Designing a minibinder against a spore coat protein U domain

A phenylalanine in a surface loop offers its aromatic ring at the site considered here, with a tyrosine in another loop and a lysine on a strand also within a binder's reach. The target is a spore coat protein U domain-containing protein from Gammaproteobacteria, and the binder is a 63-residue pair of helices joined by a loop. Every structure and binding outcome below comes from prediction rather than measurement.

Target sequence: MKIKQMSLGLLALTACAFTQAETATGSIEISLNVPKLCTISIPNKVVNLNPNGSASNTSYSVTCNTPYTITNKSANYNNFQSNVVHTVDKNVQLKTLITTTGPNNVNVPIQYATGPEFKGQSVDTFKLNVKLAEAVKATQLAGIYKDTYTIDVKY

Starting binder: SNSEEQDKDDMLDLSFAREKLQLYKAHLKKDPDNEEVKKLVKKAEDYIKEILRRLDERKKQQQ

Computed backbone of the complex, before any changes:
Amino acid sequence: MKIKQMSLGLLALTACAFTQAETATGSIEISLNVPKLCTISIPNKVVNLNPNGSASNTSYSVTCNTPYTITNKSANYNNFQSNVVHTVDKNVQLKTLITTTGPNNVNVPIQYATGPEFKGQSVDTFKLNVKLAEAVKATQLAGIYKDTYTIDVKY
Amino acid sequence: SNSEEQDKDDMLDLSFAREKLQLYKAHLKKDPDNEEVKKLVKKAEDYIKEILRRLDERKKQQQ
């Protein structure tokens, strides 16, 4: 009298085995590498000093997809002082003041090996202010005076 | 006079060097073991002393 119960139990176990299911699972990794990149945009490659000693301003931008540091240098920097130098007579120079401010008015000191850090992931505007330390004298040697301001971004 | 012009030039150099010294000292407060900044502080202090020496020398010579 237990044969009917064993036959139903065997069919139920077989049916439960099919419903608890055979699955095969595989996976494919989908990946993208975005390399670190910084670019510098300098719309105005020349800034002219005012002979009266008033400030001249220009700006440039740094676009980074990663955190970075920024430094800047004057080619004619010596003894804690930047200068423009006469192109013909290299012994003739005029003292300058160079001030660079980045986002949130953070100062980027001239000729400093350690610059401020920025988060990146933005187009960061840097403002360059340059002026003569004093107005050009009437006796100043005529000619062209130059300096080169160099921007270094490390990421 | 030539002496007045030299004094004006030295006073400008002094002002610039003192500004840089304050920047370096502020950095050193945040990062006191930075050997590069320590060297900049010393270099700025020595340069300021030399400017002050030149100014004092010219004052004595004018008397």

Each design is built on and compared with the incumbent, the best binder so far. All substitutions are in the binder.

1. Tell me whether Gln6Lys affects binding, given that Gln6, in the first helix, has no steady contact with the target. It doesn't appear to: predicted binding is about the same, and the starting binder remains the incumbent. The lysine finds no lasting partner either, so its charge probably matters little here.

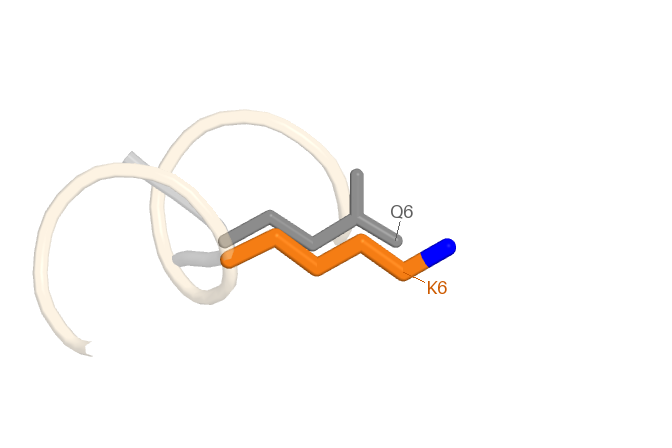
Close-up of Gln6Lys, with the old side chain gray and the new one orange; target residues, blue in these close-ups, are too distant to be drawn here. Throughout, dashed lines are the polar contacts of just the one model drawn; only those that persist from model to model count as bonds in the text.

2. Would Asp9Tyr, replacing a first-helix residue that forms a salt bridge with the target's Lys95, make the binder better? Probably not; it looks far worse and is dropped. The variant has no reliable modelled pose. A neutral, bulky ring cannot reproduce the carboxylate's charge pairing, which is the likely cost.

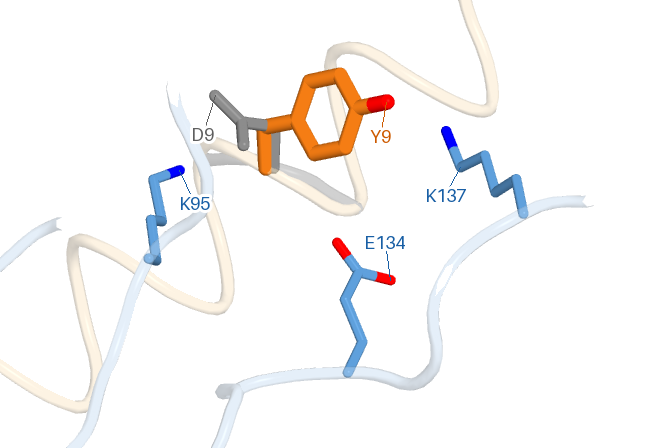
Asp9Tyr overlaid on the incumbent's pose, with target Lys95, Glu134 and Lys137.

3. Phe16, in the first helix, rests against the target's Gln81, Leu97 and Ala133. Is Phe16Trp a good or bad idea for binding? A bad one: predicted affinity drops, so phenylalanine stays. The prediction leaves the binder's placement uncertain, but the larger indole may fit poorly in a space that suits a single ring.

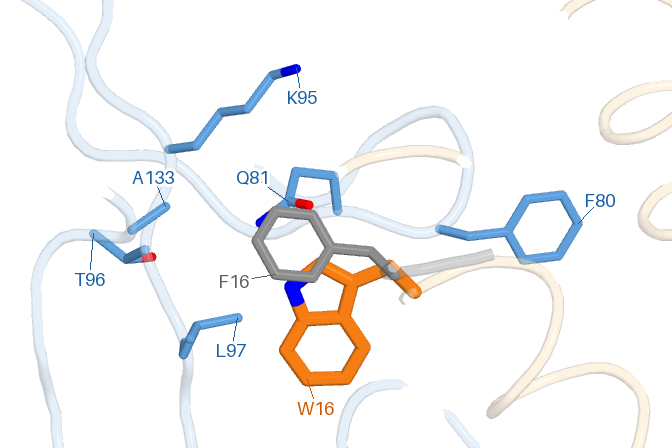
Phe16Trp with target Phe80, Gln81, Lys95, Leu97 and Ala133.

4. Does Lys20Gln compromise recognition, when this first-helix lysine lies against the target's Phe80? Yes, modelled recognition suffers, and the substitution is discarded. No dependable pose emerges. Lysine can lay its long hydrocarbon stem along an aromatic ring and attract the ring with its charge; the shorter, neutral glutamine presumably offers less.

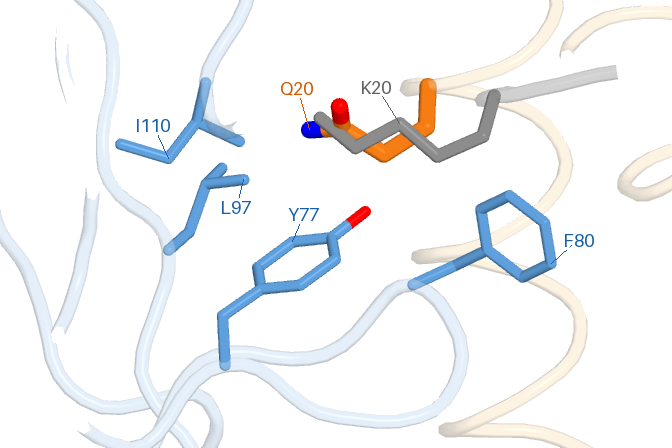
Lys20Gln with target Tyr77, Phe80, Leu97 and Ile110.

5. Ala17, also in the first helix, only grazes the target's Phe80. Does the Ala17Gly variant lose affinity? Yes, it is predicted to, and the incumbent stands. With no trustworthy pose, the cause is a matter of inference: glycine removes a methyl group beside the ring and tends to loosen a helix, here one bearing much of the interface.

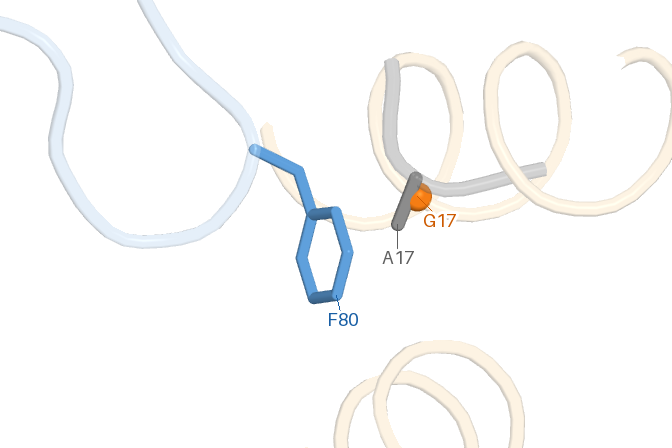
Ala17Gly with target Phe80.

6. Asp13, a helical turn beyond Asp9, also forms a salt bridge with the target's Lys95. Weaker or stronger: the binder with Asp13Ser? Stronger, by prediction, and it becomes the incumbent. Ser13 makes only glancing contact with Lys95, while Asp9 keeps its bridge. The contacts do not explain the gain, though one acid may be enough for this lysine, and removing the other could ease repulsion along an acidic stretch of helix.

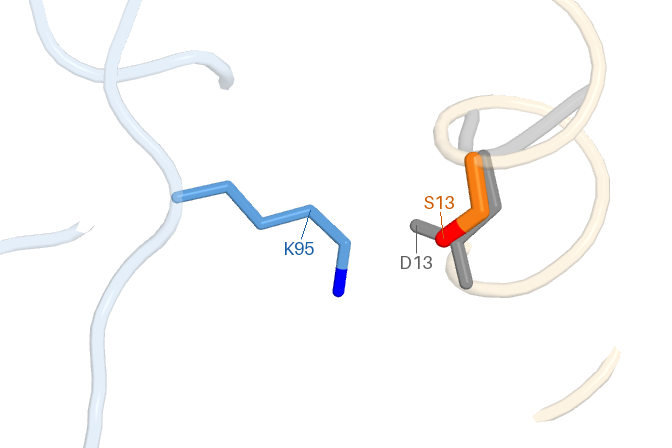
Asp13Ser with target Lys95.

7. Tell me whether Val37Ala affects binding, given that Val37, early in the second helix, just brushes the target's Tyr112. It seems to: predicted binding improves greatly, and the new incumbent carries both Ser13 and Ala37. Alanine also only brushes Tyr112, but contacts appear elsewhere. The binder's Glu36 now leans on Tyr112 and hydrogen-bonds to the backbone of target Ala113, while the binder's Lys8 forms a salt bridge with target Glu134. A smaller side chain probably lets the binder settle more closely against the Tyr112 loop.

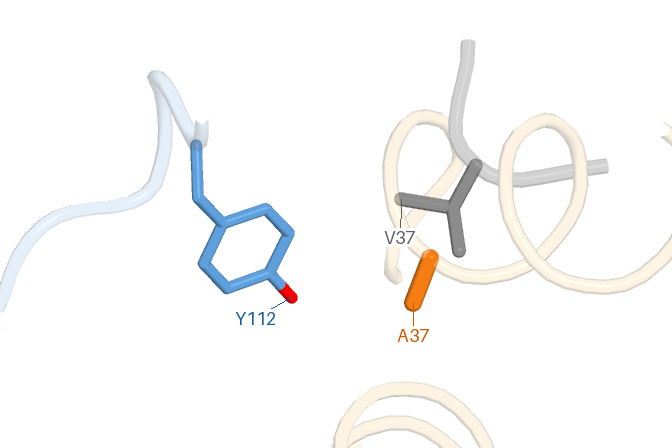
Val37Ala with target Tyr112.

8. Would Gln62Asn, at the far end of the second helix and without steady target contact, make the binder better? Probably not; predicted binding looks unchanged, so the incumbent is kept. Asparagine is equally uninvolved, and shortening an amide away from the interface would be expected to do little.

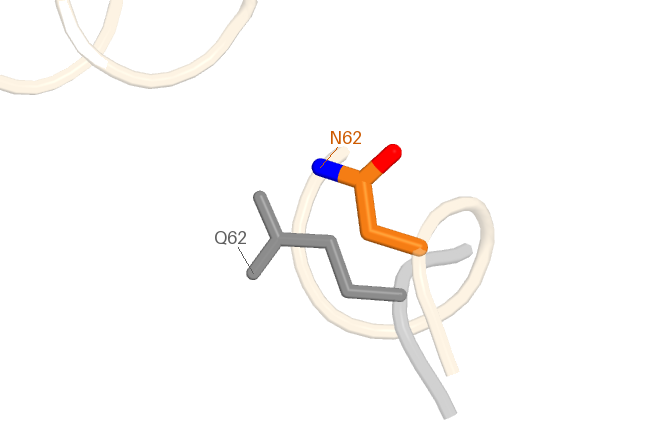
Gln62Asn, with no target residue near enough to draw.

9. The binder's Lys8 pairs with target Glu134, and Asn34, in the connecting loop, hydrogen-bonds to target Tyr112. The binder's Glu36 lies against Tyr112 and Ala113, with hydrogen bonds to the Ala113 and Thr114 backbone and the Thr114 side chain. Is Lys8Phe + Asn34Val + Glu36Lys a good or bad idea? A bad one: predicted binding falls sharply, and none is kept. The complex cannot be modelled with confidence. Phenylalanine and valine lack polar side chains, and lysine cannot accept hydrogen bonds as glutamate does, so any of the three could be responsible.

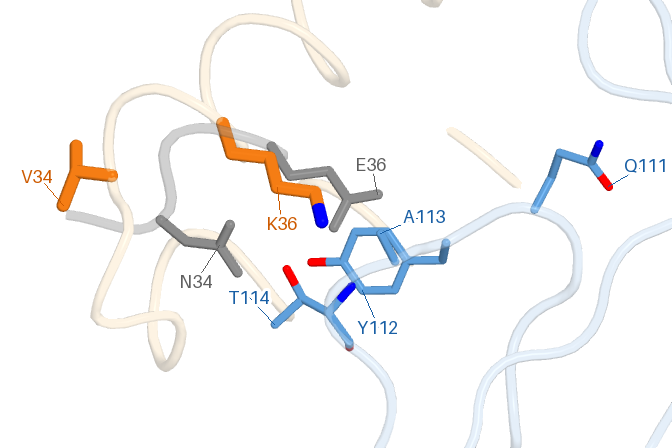
Glu36Lys and Asn34Val overlaid on the incumbent's pose, with target Gln111, Tyr112, Ala113 and Thr114.

10. Does Lys8Arg + Asp9Gly + Ala17Val compromise recognition, when the original residues respectively pair with target Glu134, pair with Lys95 and skim Phe80? Yes, severely in the prediction, and the set is rejected. No firm pose is found. Arginine preserves the charge at position 8, whereas glycine removes the acid facing Lys95 and valine adds a branched side chain that helices disfavor. The lost acid would fit the Asp9Tyr result, but the effects cannot be separated.

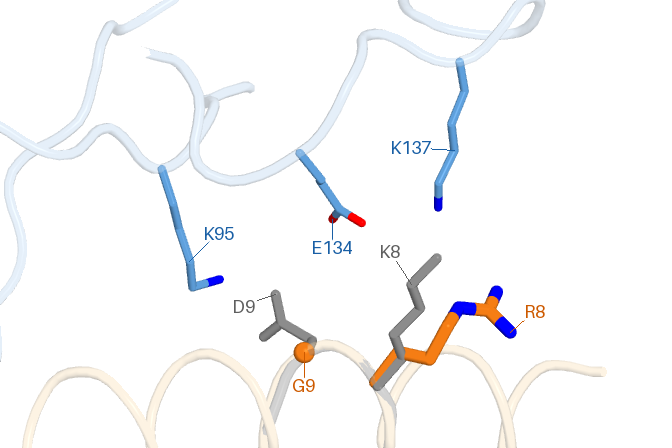
Asp9Gly and Lys8Arg overlaid on the incumbent's pose, with target Lys95, Glu134 and Lys137.

11. In the incumbent, Phe16 touches target Gln81, Lys95, Leu97 and Ala133; on the second helix, Ala44 meets target Phe80, and Tyr47 meets Asn79 and Phe80. Does the Phe16Tyr + Ala44Leu + Tyr47Leu variant lose affinity? Yes, the predicted loss is large, and the incumbent holds. Tyr16 retains Leu97 and Ala133 but loses Gln81 and Lys95. Both new leucines keep their predecessors' partners, while Phe80 gains contact with the binder's Leu40 and loses its Tyr24. The fit around Phe80 seems to shift unfavorably, though no single substitution can be blamed.

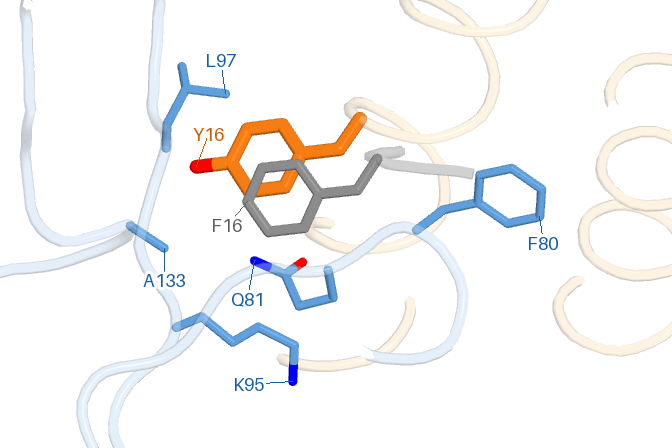
Phe16Tyr with target Phe80, Gln81, Lys95, Leu97 and Ala133.

12. The binder's Asp9 bridges to target Lys95, Ser13 sits at the edge of that lysine's reach, and Lys43, in the second helix, rests on target Phe80. Weaker or stronger: the binder with Asp9Arg + Ser13Arg + Lys43Asp? Much weaker, by prediction, so it is set aside. Its placement is unresolved. The arginines would plausibly repel Lys95, and a short, charged aspartate is a poor partner for an aromatic face; either could contribute.

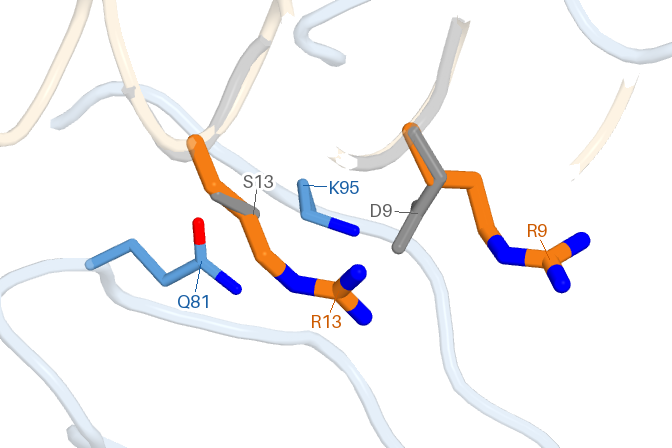
Ser13Arg and Asp9Arg overlaid on the incumbent's pose, with target Gln81 and Lys95.

13. Tell me whether Gln61Arg affects binding, given that Gln61, near the end of the second helix, makes no lasting target contact. It doesn't appear to: the prediction is about level, and the incumbent stays. Arginine gains no steady partner, suggesting that this end of the binder has little part in recognition.

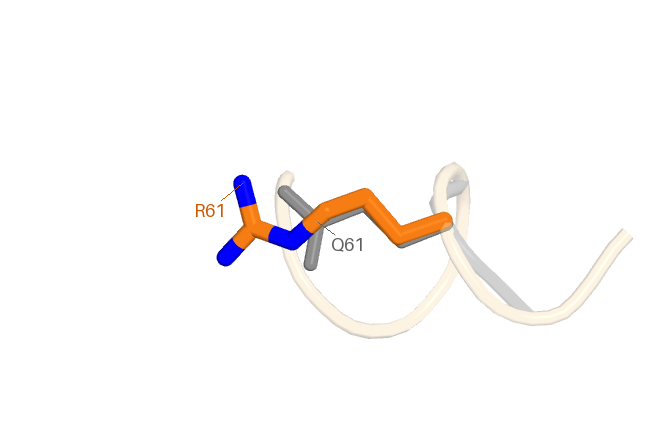
Gln61Arg, with no target residue near enough to draw.

14. Would Tyr24Lys, replacing a first-helix ring that touches both Phe80 and Tyr112 of the target, make the binder better? Probably not; it looks far worse and is not adopted. No convincing pose is predicted. A broad, rigid ring can span the two aromatic residues, and a slender, flexible lysine probably cannot fill that space.

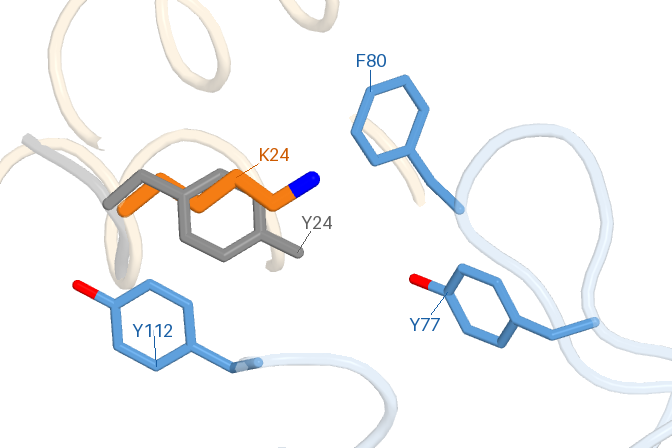
Tyr24Lys overlaid on the incumbent's pose, with target Tyr77, Phe80 and Tyr112.

15. Leu23, in the first helix, lies against target Pro109, while Val41 and Ile51, in the second, have no steady target contact. Is Leu23Phe + Val41Ile + Ile51Val a good or bad idea? A good one: predicted affinity rises, and all three enter the incumbent. Phe23 keeps Pro109 and also reaches Tyr112, and the binder's His27 gains contact with target Thr114. Ile41 and Val51 remain off the interface. The wider ring is an appealing explanation, but the other two may adjust how the helices fit together, so the credit belongs to the set.

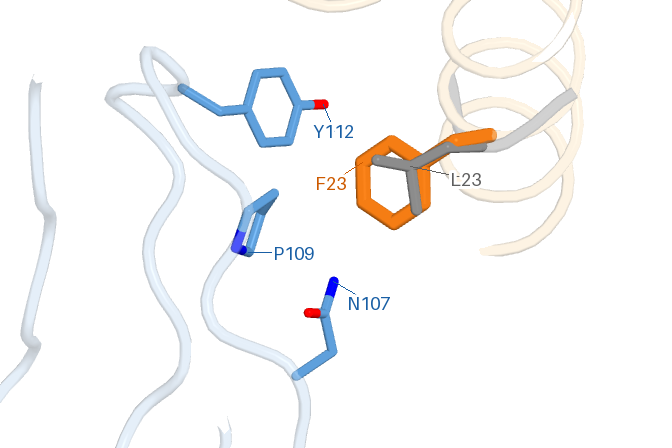
Leu23Phe with target Asn107, Pro109 and Tyr112.

16. Does Ala37Asn compromise recognition, when the alanine has only slight contact with target Tyr112? Yes, modelled recognition is badly compromised, so alanine stays. Asn37 presses against Tyr112 and hydrogen-bonds to it, but the binder's His27 loses its hydrogen bond to Tyr112 and its contact with Thr114, and Asn34 loses a hydrogen bond to Thr114. As with valine, a side chain larger than alanine seems to obstruct the neighbors' fit, and a new hydrogen bond does not repay that.

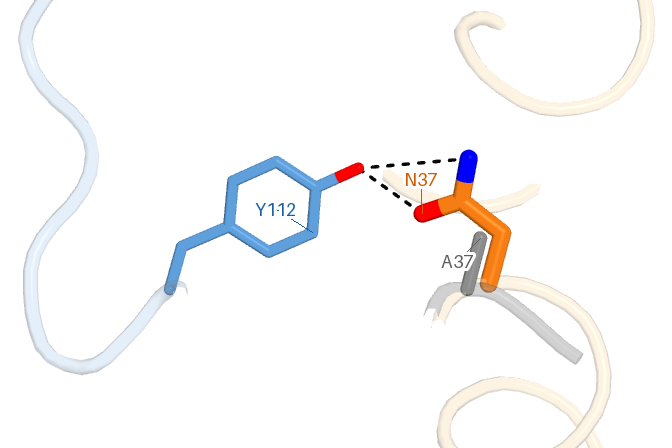
Ala37Asn with target Tyr112.

17. Does the Lys43Leu variant lose affinity, given that Lys43 rests on target Phe80? No, predicted affinity is preserved, but without a gain the incumbent keeps its lysine. Leucine lies against the same ring, suggesting that hydrocarbon surface matters more here than positive charge.

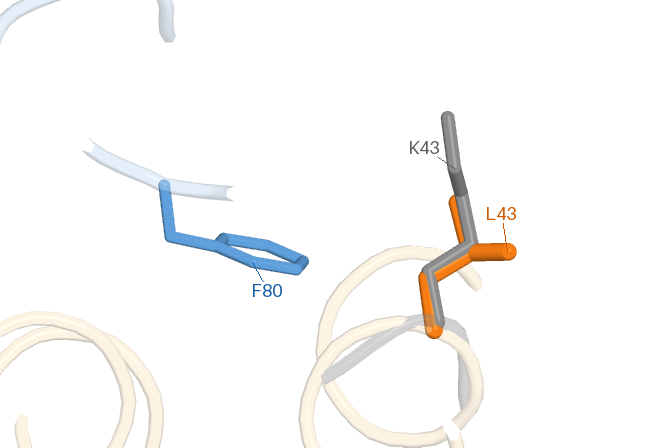
Lys43Leu with target Phe80.

The best binder overall is design 15, carrying Asp13Ser + Leu23Phe + Val37Ala + Val41Ile + Ile51Val. It is predicted to bind far better than the starting binder, with a confidently modelled interface.

Final binder: SNSEEQDKDDMLSLSFAREKLQFYKAHLKKDPDNEEAKKLIKKAEDYIKEVLRRLDERKKQQQ

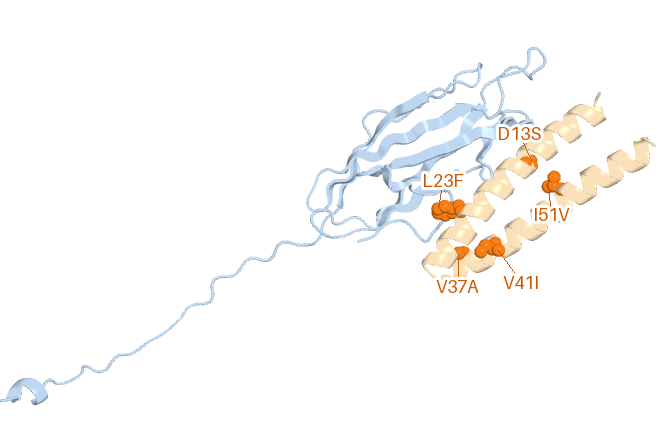
The final complex, with the target pale blue, the binder pale orange and side chains that differ from the start shown as orange spheres.

The predictions favor a binder that wraps the target's Phe80 and Tyr112, with an aromatic ring at binder position 24 spanning both. Around Phe80, the favored arrangement has alanine at 17 and 44, lysine at 20, tyrosine at 47, and either lysine or leucine at 43. Around Tyr112, it has Leu40, Phe23 reaching across from target Pro109, and His27, Asn34 and Glu36 hydrogen-bonding to the Tyr112–Thr114 loop. Alanine at 37 appears to leave room for that network.

Toward the other end of the site, the predictions favor phenylalanine at binder position 16 against target Leu97 and Ala133, and an acid at 9 facing Lys95, with serine preferred to a second acid at 13. They argue against tryptophan at 16, glycine at 17, glutamine at 20, lysine at 24, extra bulk at 37 and loss of the acid at 9. Positive charge facing Lys95 and removal of the polar groups at 34 and 36 also look unfavorable, although these appear only in combinations. The substitutions at 6, 61 and 62, which lack steady target contact, make little predicted difference.